Student: The target is a bifunctional inhibitor/plant lipid transfer protein/seed storage helical domain-containing protein from Mesangiospermae.

Target sequence: MEQKKFVALLMVVVVMASSMWKGSKGLSLCNMDEDGLEACKPSVTQPNPVDPSPDCCKALDGADLKCLCSYKNSSELPLLGIDLTLAASLPAKCNLTPPDNC

Starting minibinder: HNQAEENAREEHRLLRMAARLIMRMARIMRRMAAREEEEETEEAEEEDEEDERELERLFRRLMRIIMIVMAKGYPDALFLIMLIARRALA

Here is the predicted structure of the unmutated complex.
Amino acid sequence: MEQKKFVALLMVVVVMASSMWKGSKGLSLCNMDEDGLEACKPSVTQPNPVDPSPDCCKALDGADLKCLCSYKNSSELPLLGIDLTLAASLPAKCNLTPPDNC
Amino acid sequence: HNQAEENAREEHRLLRMAARLIMRMARIMRRMAAREEEEETEEAEEEDEEDERELERLFRRLMRIIMIVMAKGYPDALFLIMLIARRALA
Repeated sequence: MEQKKFVALLMVVVVMASSMWKGSKGLSLCNMDEDGLEACKPSVTQPNPVDPSPDCCKALDGADLKCLCSYKNSSELPLLGIDLTLAASLPAKCNLTPPDNC
Repeated sequence: HNQAEENAREEHRLLRMAARLIMRMARIMRRMAAREEEEETEEAEEEDEEDERELERLFRRLMRIIMIVMAKGYPDALFLIMLIARRALA
């Protein structure tokens, strides 16, 4: 019972923070919003990744790929179920040019 | 001066600290849930109380990081903190 109040308070704080920063746009990672991330997740999740959907490739085309590259060695993306090797190869599968050293 | 690089390094550091706190909280919550399923003893209640106090300490540290992230305007970190917390704690 008590432990769930911490999750609820954390969610309230995060929601309020996002409203202060973006209004109707919400939060994003390197210009990729949650819808874009969810569209790409099947293509960056083991064990059976699929080819990226058109929605995923559209989201990547609009994203800041250099910004995304800064997370290539992160310990945080794997916490979301994202395989870093699959993620690094994803822009090429969408016929996008990966940034240098990505 | 490379202010943008310094800001990115700080943002990544704050994200890493927050993610580690979230994962520690999640481990404690799983430990408490496992005890609840198996038995209710005075020892189990004492361990739950200790775990609750540790969750409070971790929560306060996490809130401090979130407030810094908000004040500095680090939206990537805030977004990832939210997603990680939702996945690990919900």

Tutor: All structures and binding outcomes here are computed predictions, not measurements.

Student: The first step pairs E52L with F79Y. Binder E52 grazes target E2 and F6, while F79, on helix 3, rests against target L27, S28, L29, E34 and L37. What is the predicted effect on binding?

Tutor: Decline. L52 packs against target F6, and Y79 keeps the same neighbours. The added hydroxyl may suit that leucine-rich patch poorly, but either change could be responsible.

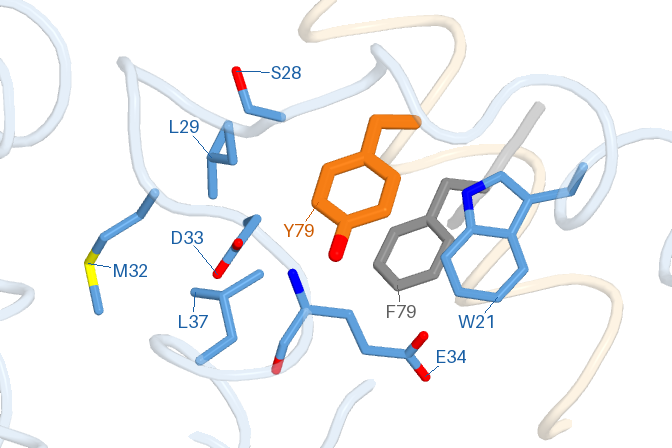
F79Y near target S28, L29, E34 and L37, with the old side chain gray, the new one orange and target residues blue. In every panel, a dashed line is a polar contact in that particular model; only those that persist from model to model count as bonds in the text.

Student: Binder I84 touches target E76, L79 and L80. Would I84R make the binder better?

Tutor: Probably not; it looks far worse. No reliable bound arrangement emerges. A charged side chain is probably a poor partner for two leucines, even with a glutamate nearby.

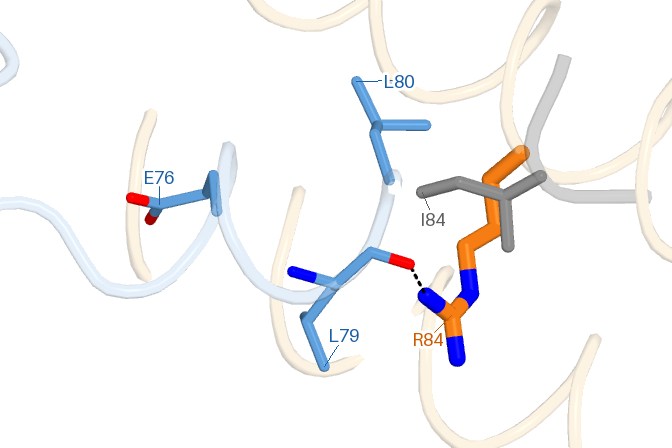
I84R beside target E76, L79 and L80.

Student: Binder R86 forms a salt bridge with target E34, and L89 touches target V7. Would swapping the parent, our best design so far, for the R86F, L89Y variant improve our hit?

Tutor: No, a large predicted setback, with no dependable placement of the binder. Phenylalanine cannot keep the salt bridge, and tyrosine may be too bulky, but their effects can't be separated.

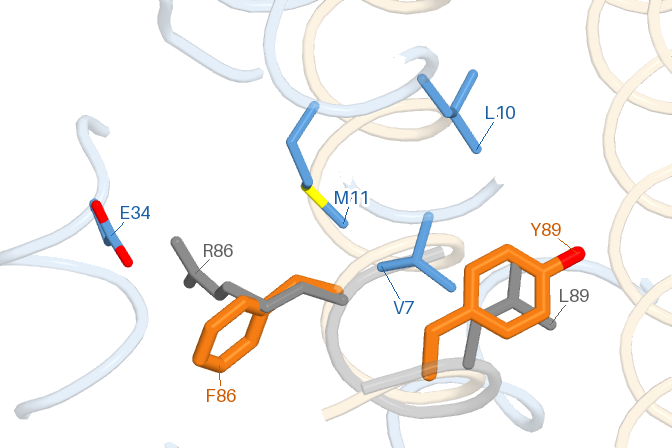
R86F and L89Y with target V7, L10, M11 and E34.

Student: Binder H12 hydrogen-bonds to target S70 and lies against it and Y71. Does H12L, with L89W at the contact with target V7, give better affinity?

Tutor: No, much poorer predicted affinity. L12 keeps only Y71, and W89 finds no stable partner. Binder M29 also loses target Q3 and V7, and binder F59 loses target L10. Both the missing hydrogen bond and the large ring may contribute.

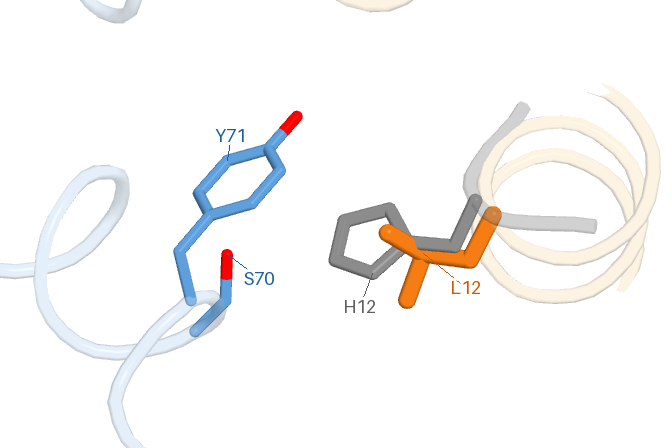
H12L beside target S70 and Y71.

Student: Binder D76 touches target L29 and hydrogen-bonds to the backbone of target C30. Can a variant with D76N, plus F79H in the leucine-rich patch, out-bind the parent?

Tutor: No, it is predicted to fall short. N76 keeps both contacts. H79 gains a hydrogen bond to the target's S28 backbone but loses E34. A smaller, more polar ring may cover the leucines less well, though that change isn't isolated.

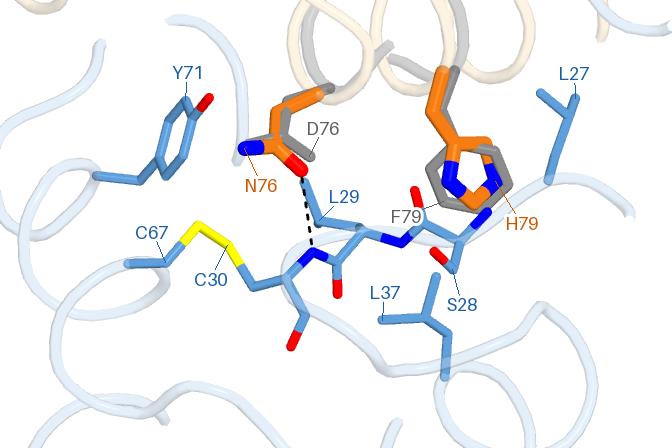
D76N and F79H with target L27, S28, L29, C30 and L37.

Student: Binder P75, on helix 3, only brushes target L27 and S28. What verdict describes the expected effect of P75Q?

Tutor: Improvement. Q75 packs against target W21 and L27 and hydrogen-bonds to S28. The longer side chain seems to reach surface that proline cannot, notably the tryptophan. This variant becomes the parent.

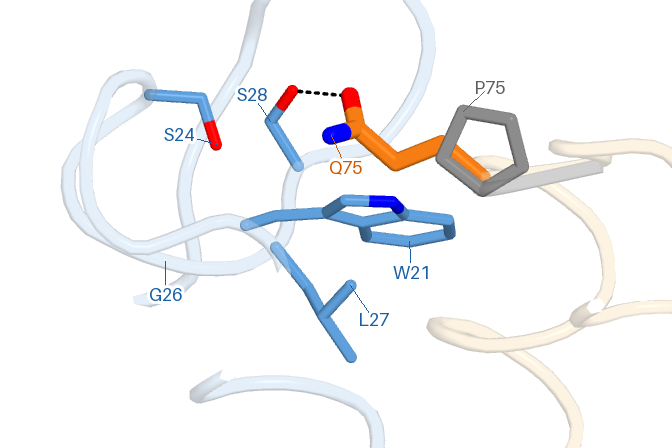
P75Q near target W21, L27 and S28.

Student: Binder M82 sits against target V14. Would M82F make a better binder?

Tutor: Probably not; it looks unchanged. F82 reaches target M11 as well as V14, and binder M25 and M29 pick up target F6. The extra contacts bring no evident benefit, so M82 stays.

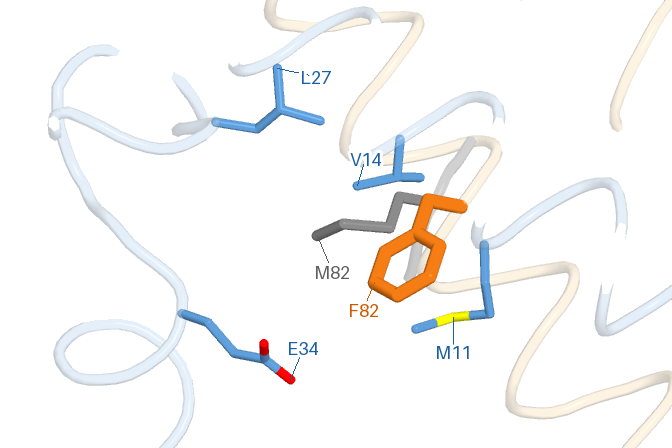
M82F near target M11 and V14.

Student: Binder A8, on helix 1, has no lasting target contact, and D76 holds target L29 and C30. Would moving to A8E with D76N improve our hit?

Tutor: Yes, a predicted improvement. E8 hydrogen-bonds to target S70, while N76 keeps the aspartate's contacts. Binder Q75 gains a bond to the target's S28 backbone, and F79 reaches target D33. The new bond to S70 may help, as may removing a charge beside L29, but neither change earns the credit alone. Both join P75Q in the parent.

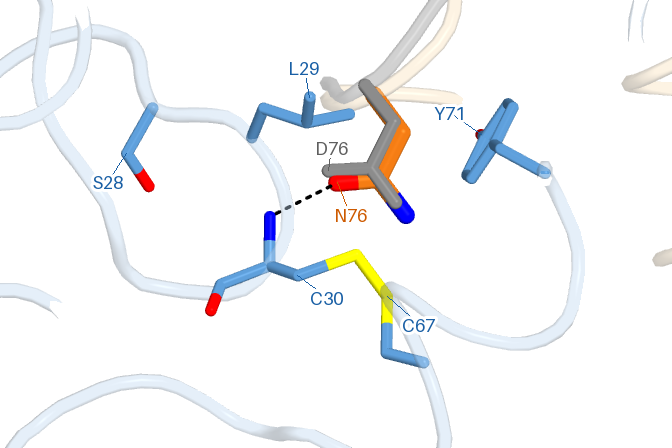
D76N near target S28, L29 and C30.

Student: Binder A77 has no consistent target partner, and A85 skims target L10 and M11. Do A77V and A85L together give better affinity?

Tutor: No, poorer modelled affinity. V77 still has no partner. L85 meets target L10, but binder L62 loses that same residue, while L55 loses target Q3 and F79 loses target D33. The added bulk may displace existing packing.

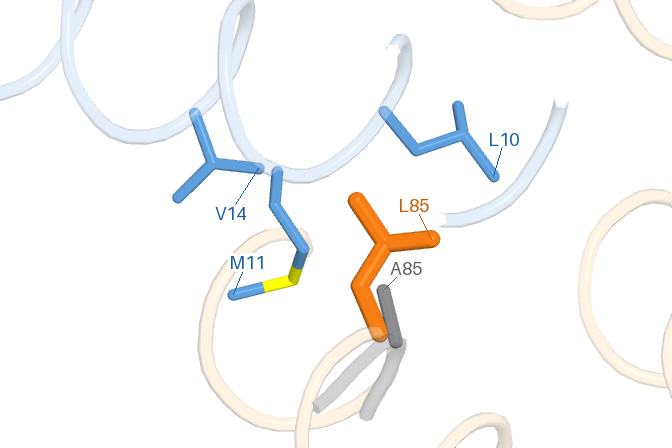
A85L beside target L10, M11 and V14.

Student: Binder R16 grazes target S75 and E76. In this parent, E52 lies against target F6 and the similarly charged E2. Can R16G with E52Q out-bind it?

Tutor: No, the prediction is a tie. G16 only brushes E76, and Q52 only brushes F6. Relief from repulsion might offset lost packing, or both positions may simply matter little.

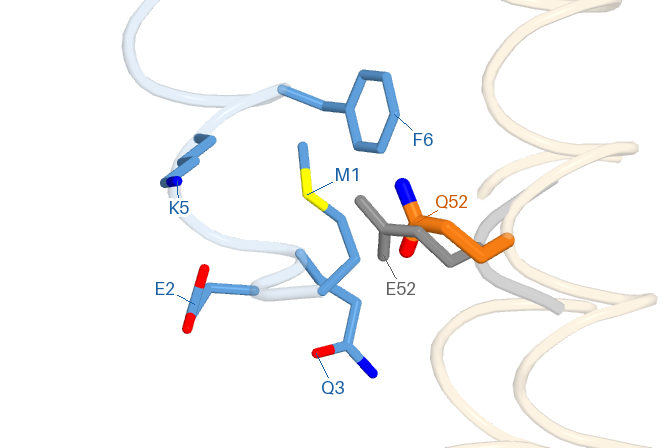
E52Q near target E2 and F6.

Student: Binder I68, on helix 2, makes no stable target contact. What is the computed effect of I68R on binding?

Tutor: None. R68 doesn't engage the target either, which probably explains why the charge is tolerated.

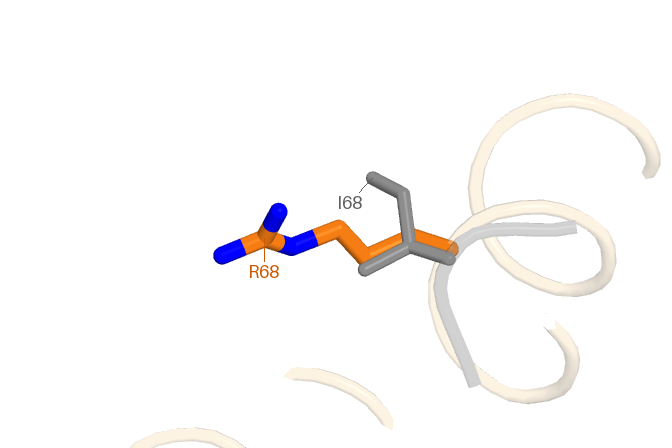
I68R, with no target residue close enough to be drawn.

Student: Binder R87 hydrogen-bonds to the target's L79 backbone and touches its L80, though near the positive K41. Would R87P, with A85M at the light contact with target L10 and M11, make the binder better?

Tutor: Probably not; it looks worse. M85 packs against target L10 and V14, but P87 loses the arginine's contacts, and binder Q75 loses target W21 and the S28 backbone bond. Proline may distort helix 3, although enlarging position 85 could also cost something.

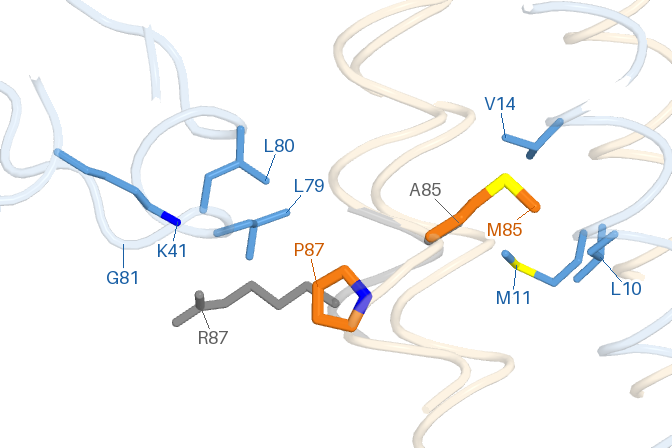
A85M and R87P with target L10, V14, K41, L79 and L80.

Student: E52D shortens the binder side chain lying against target E2 and F6. Would adopting it improve our hit?

Tutor: No, it is modelled as a lateral move. D52 disengages. The backbone of binder M29 gains a hydrogen bond to target Q3, while some packing on target Q3, V7 and L10 disappears. These shifts may balance out.

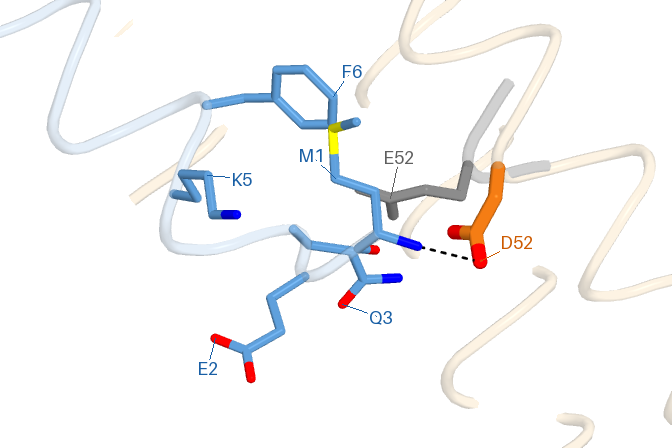
E52D near target E2, Q3 and F6.

Student: Now pair E52D with R16K, where the arginine skims target S75 and E76. Is affinity better than the parent's?

Tutor: No, predicted affinity is about equal. K16 hydrogen-bonds to S75 and forms a salt bridge with E76, and D52 touches target E2. Some packing on target Q3, V7 and L10 is lost. Polar pairs must compete with water, which may limit their value here.

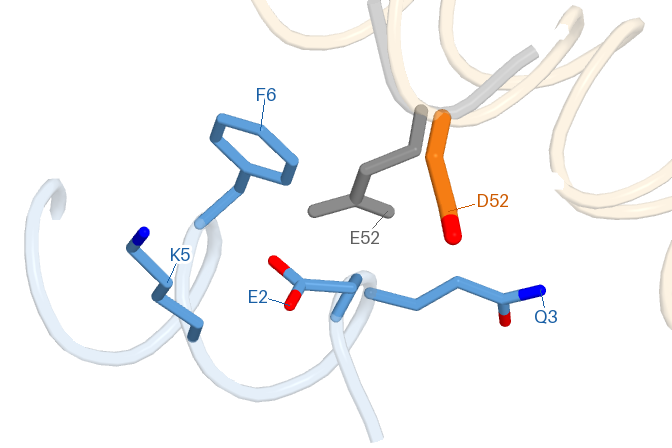
E52D with target E2, Q3, K5 and F6.

Student: Binder L15, on helix 1, rests against target Y71 and E76. Can L15Y out-bind the parent?

Tutor: No, it is expected to fall far short. Y15 keeps both neighbours and hydrogen-bonds to target S74 and E76, while binder A19 gains target E76 and M82 gains target L27. However, binder I84 loses target E76 and L79. The larger ring may pry apart packing worth more than the new bonds.

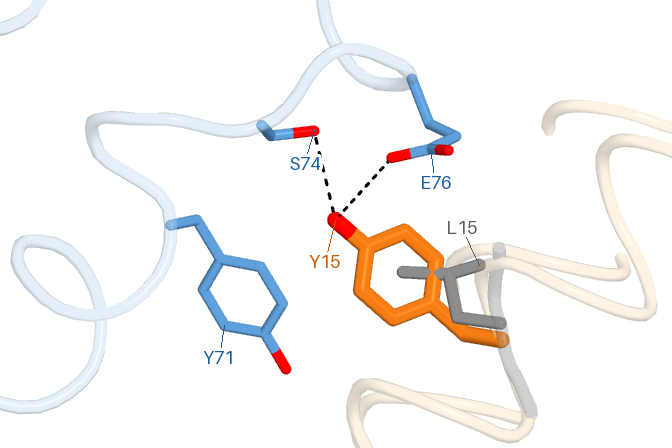
L15Y beside target Y71, S74 and E76.

Student: Binder E8 bonds to target S70, and I84 sits among target E76, L79 and L80. What is the prediction for E8Y with I84W?

Tutor: Decline. It is a steep one, leaving no trustworthy bound structure. Tryptophan may overfill the isoleucine's space, consistent with the result for arginine, but replacing E8 could contribute too.

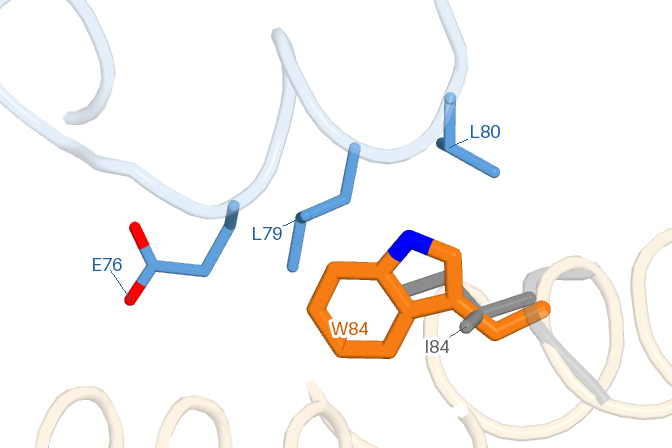
I84W beside target E76, L79 and L80.

Student: Binder Q75 touches target W21 and bonds to the target's S28 backbone. Would Q75F be better?

Tutor: Probably not; predicted binding looks unchanged. F75 keeps W21 without the hydrogen bond. Elsewhere, binder M29 gains a backbone bond to target Q3, and some packing is lost, including binder L78 against W21. Reaching the tryptophan, or just replacing proline, may matter more than bonding to S28.

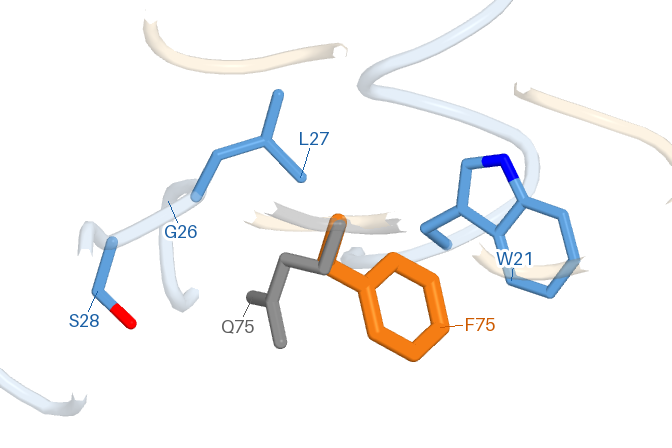
Q75F near target W21, L27 and S28.

Student: Binder R16 hardly reaches target S75 and E76, and M32 hardly reaches target Q3. Would trading the parent for R16H with M32H improve our hit?

Tutor: No, it is a sideways move in the predictions. H16 hydrogen-bonds to S75 and E76, and H32 settles against Q3. Binder L89 gains target L10, while L78 loses target W21. Again, polar contacts from position 16 seem to add little.

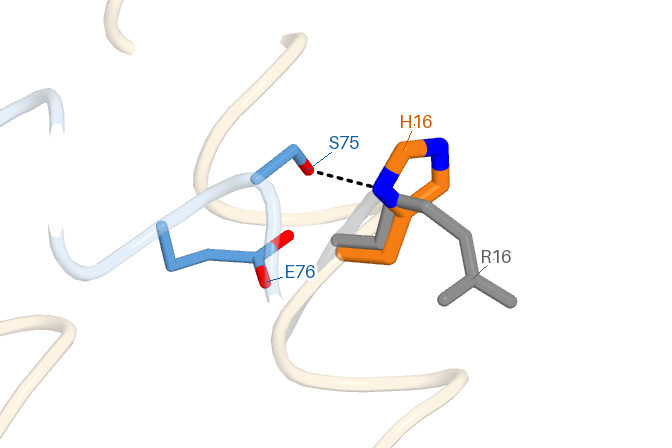
R16H beside target S75 and E76.

Student: Binder M29 touches target Q3 and V7, and E52 lies by target E2 and F6. Does M29V with E52R give better affinity?

Tutor: No, computed affinity is about equal. V29 keeps both partners, and R52 forms a salt bridge with E2 but leaves F6. Since even reversing the charge brings no gain, that pairing appears unimportant.

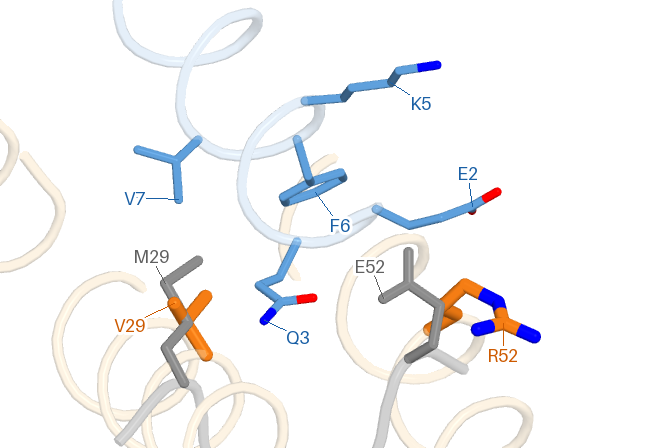
M29V and E52R with target E2, Q3, F6 and V7.

Student: Which design comes out best overall?

Tutor: The parent carrying A8E, P75Q and D76N. It is predicted to bind far better than the start, with a confidently modelled interface.

Its sequence: HNQAEENEREEHRLLRMAARLIMRMARIMRRMAAREEEEETEEAEEEDEEDERELERLFRRLMRIIMIVMAKGYQNALFLIMLIARRALA

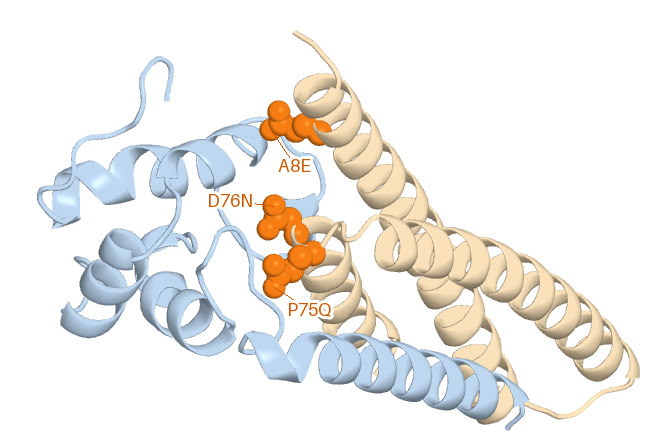
The whole final complex, with the target pale blue, the binder pale orange and side chains that differ from the start as orange spheres.

Student: So what does this target want from a binder?

Tutor: The predictions favor closely fitted hydrophobic packing, supported by hydrogen bonds. Helix 3 carries much of it: F79 against target L27, L29 and L37, I84 against target L79 and L80, and L78, M82 and L89 along the target's N-terminal helix. Binder F59, L62, M63 and M70 also line that helix, while L15 meets target Y71.

At binder position 75, they favor a side chain that reaches target W21, either glutamine or phenylalanine. They favor E8 and N76 as a pair, bonding to target S70 and the C30 backbone. Keeping the polar contacts of binder H12, R86 and R87 also looks prudent, though that evidence comes from paired changes.

They disfavor arginine at 84 and tyrosine at 15 most clearly. With less certainty, they argue against tryptophan at 84, large rings at 89, more polar rings at 79, extra bulk at 85 and proline at 87. Binder positions 16, 52 and 68 accept several polar or charged residues, but new salt bridges from 16 or 52 bring no predicted gain.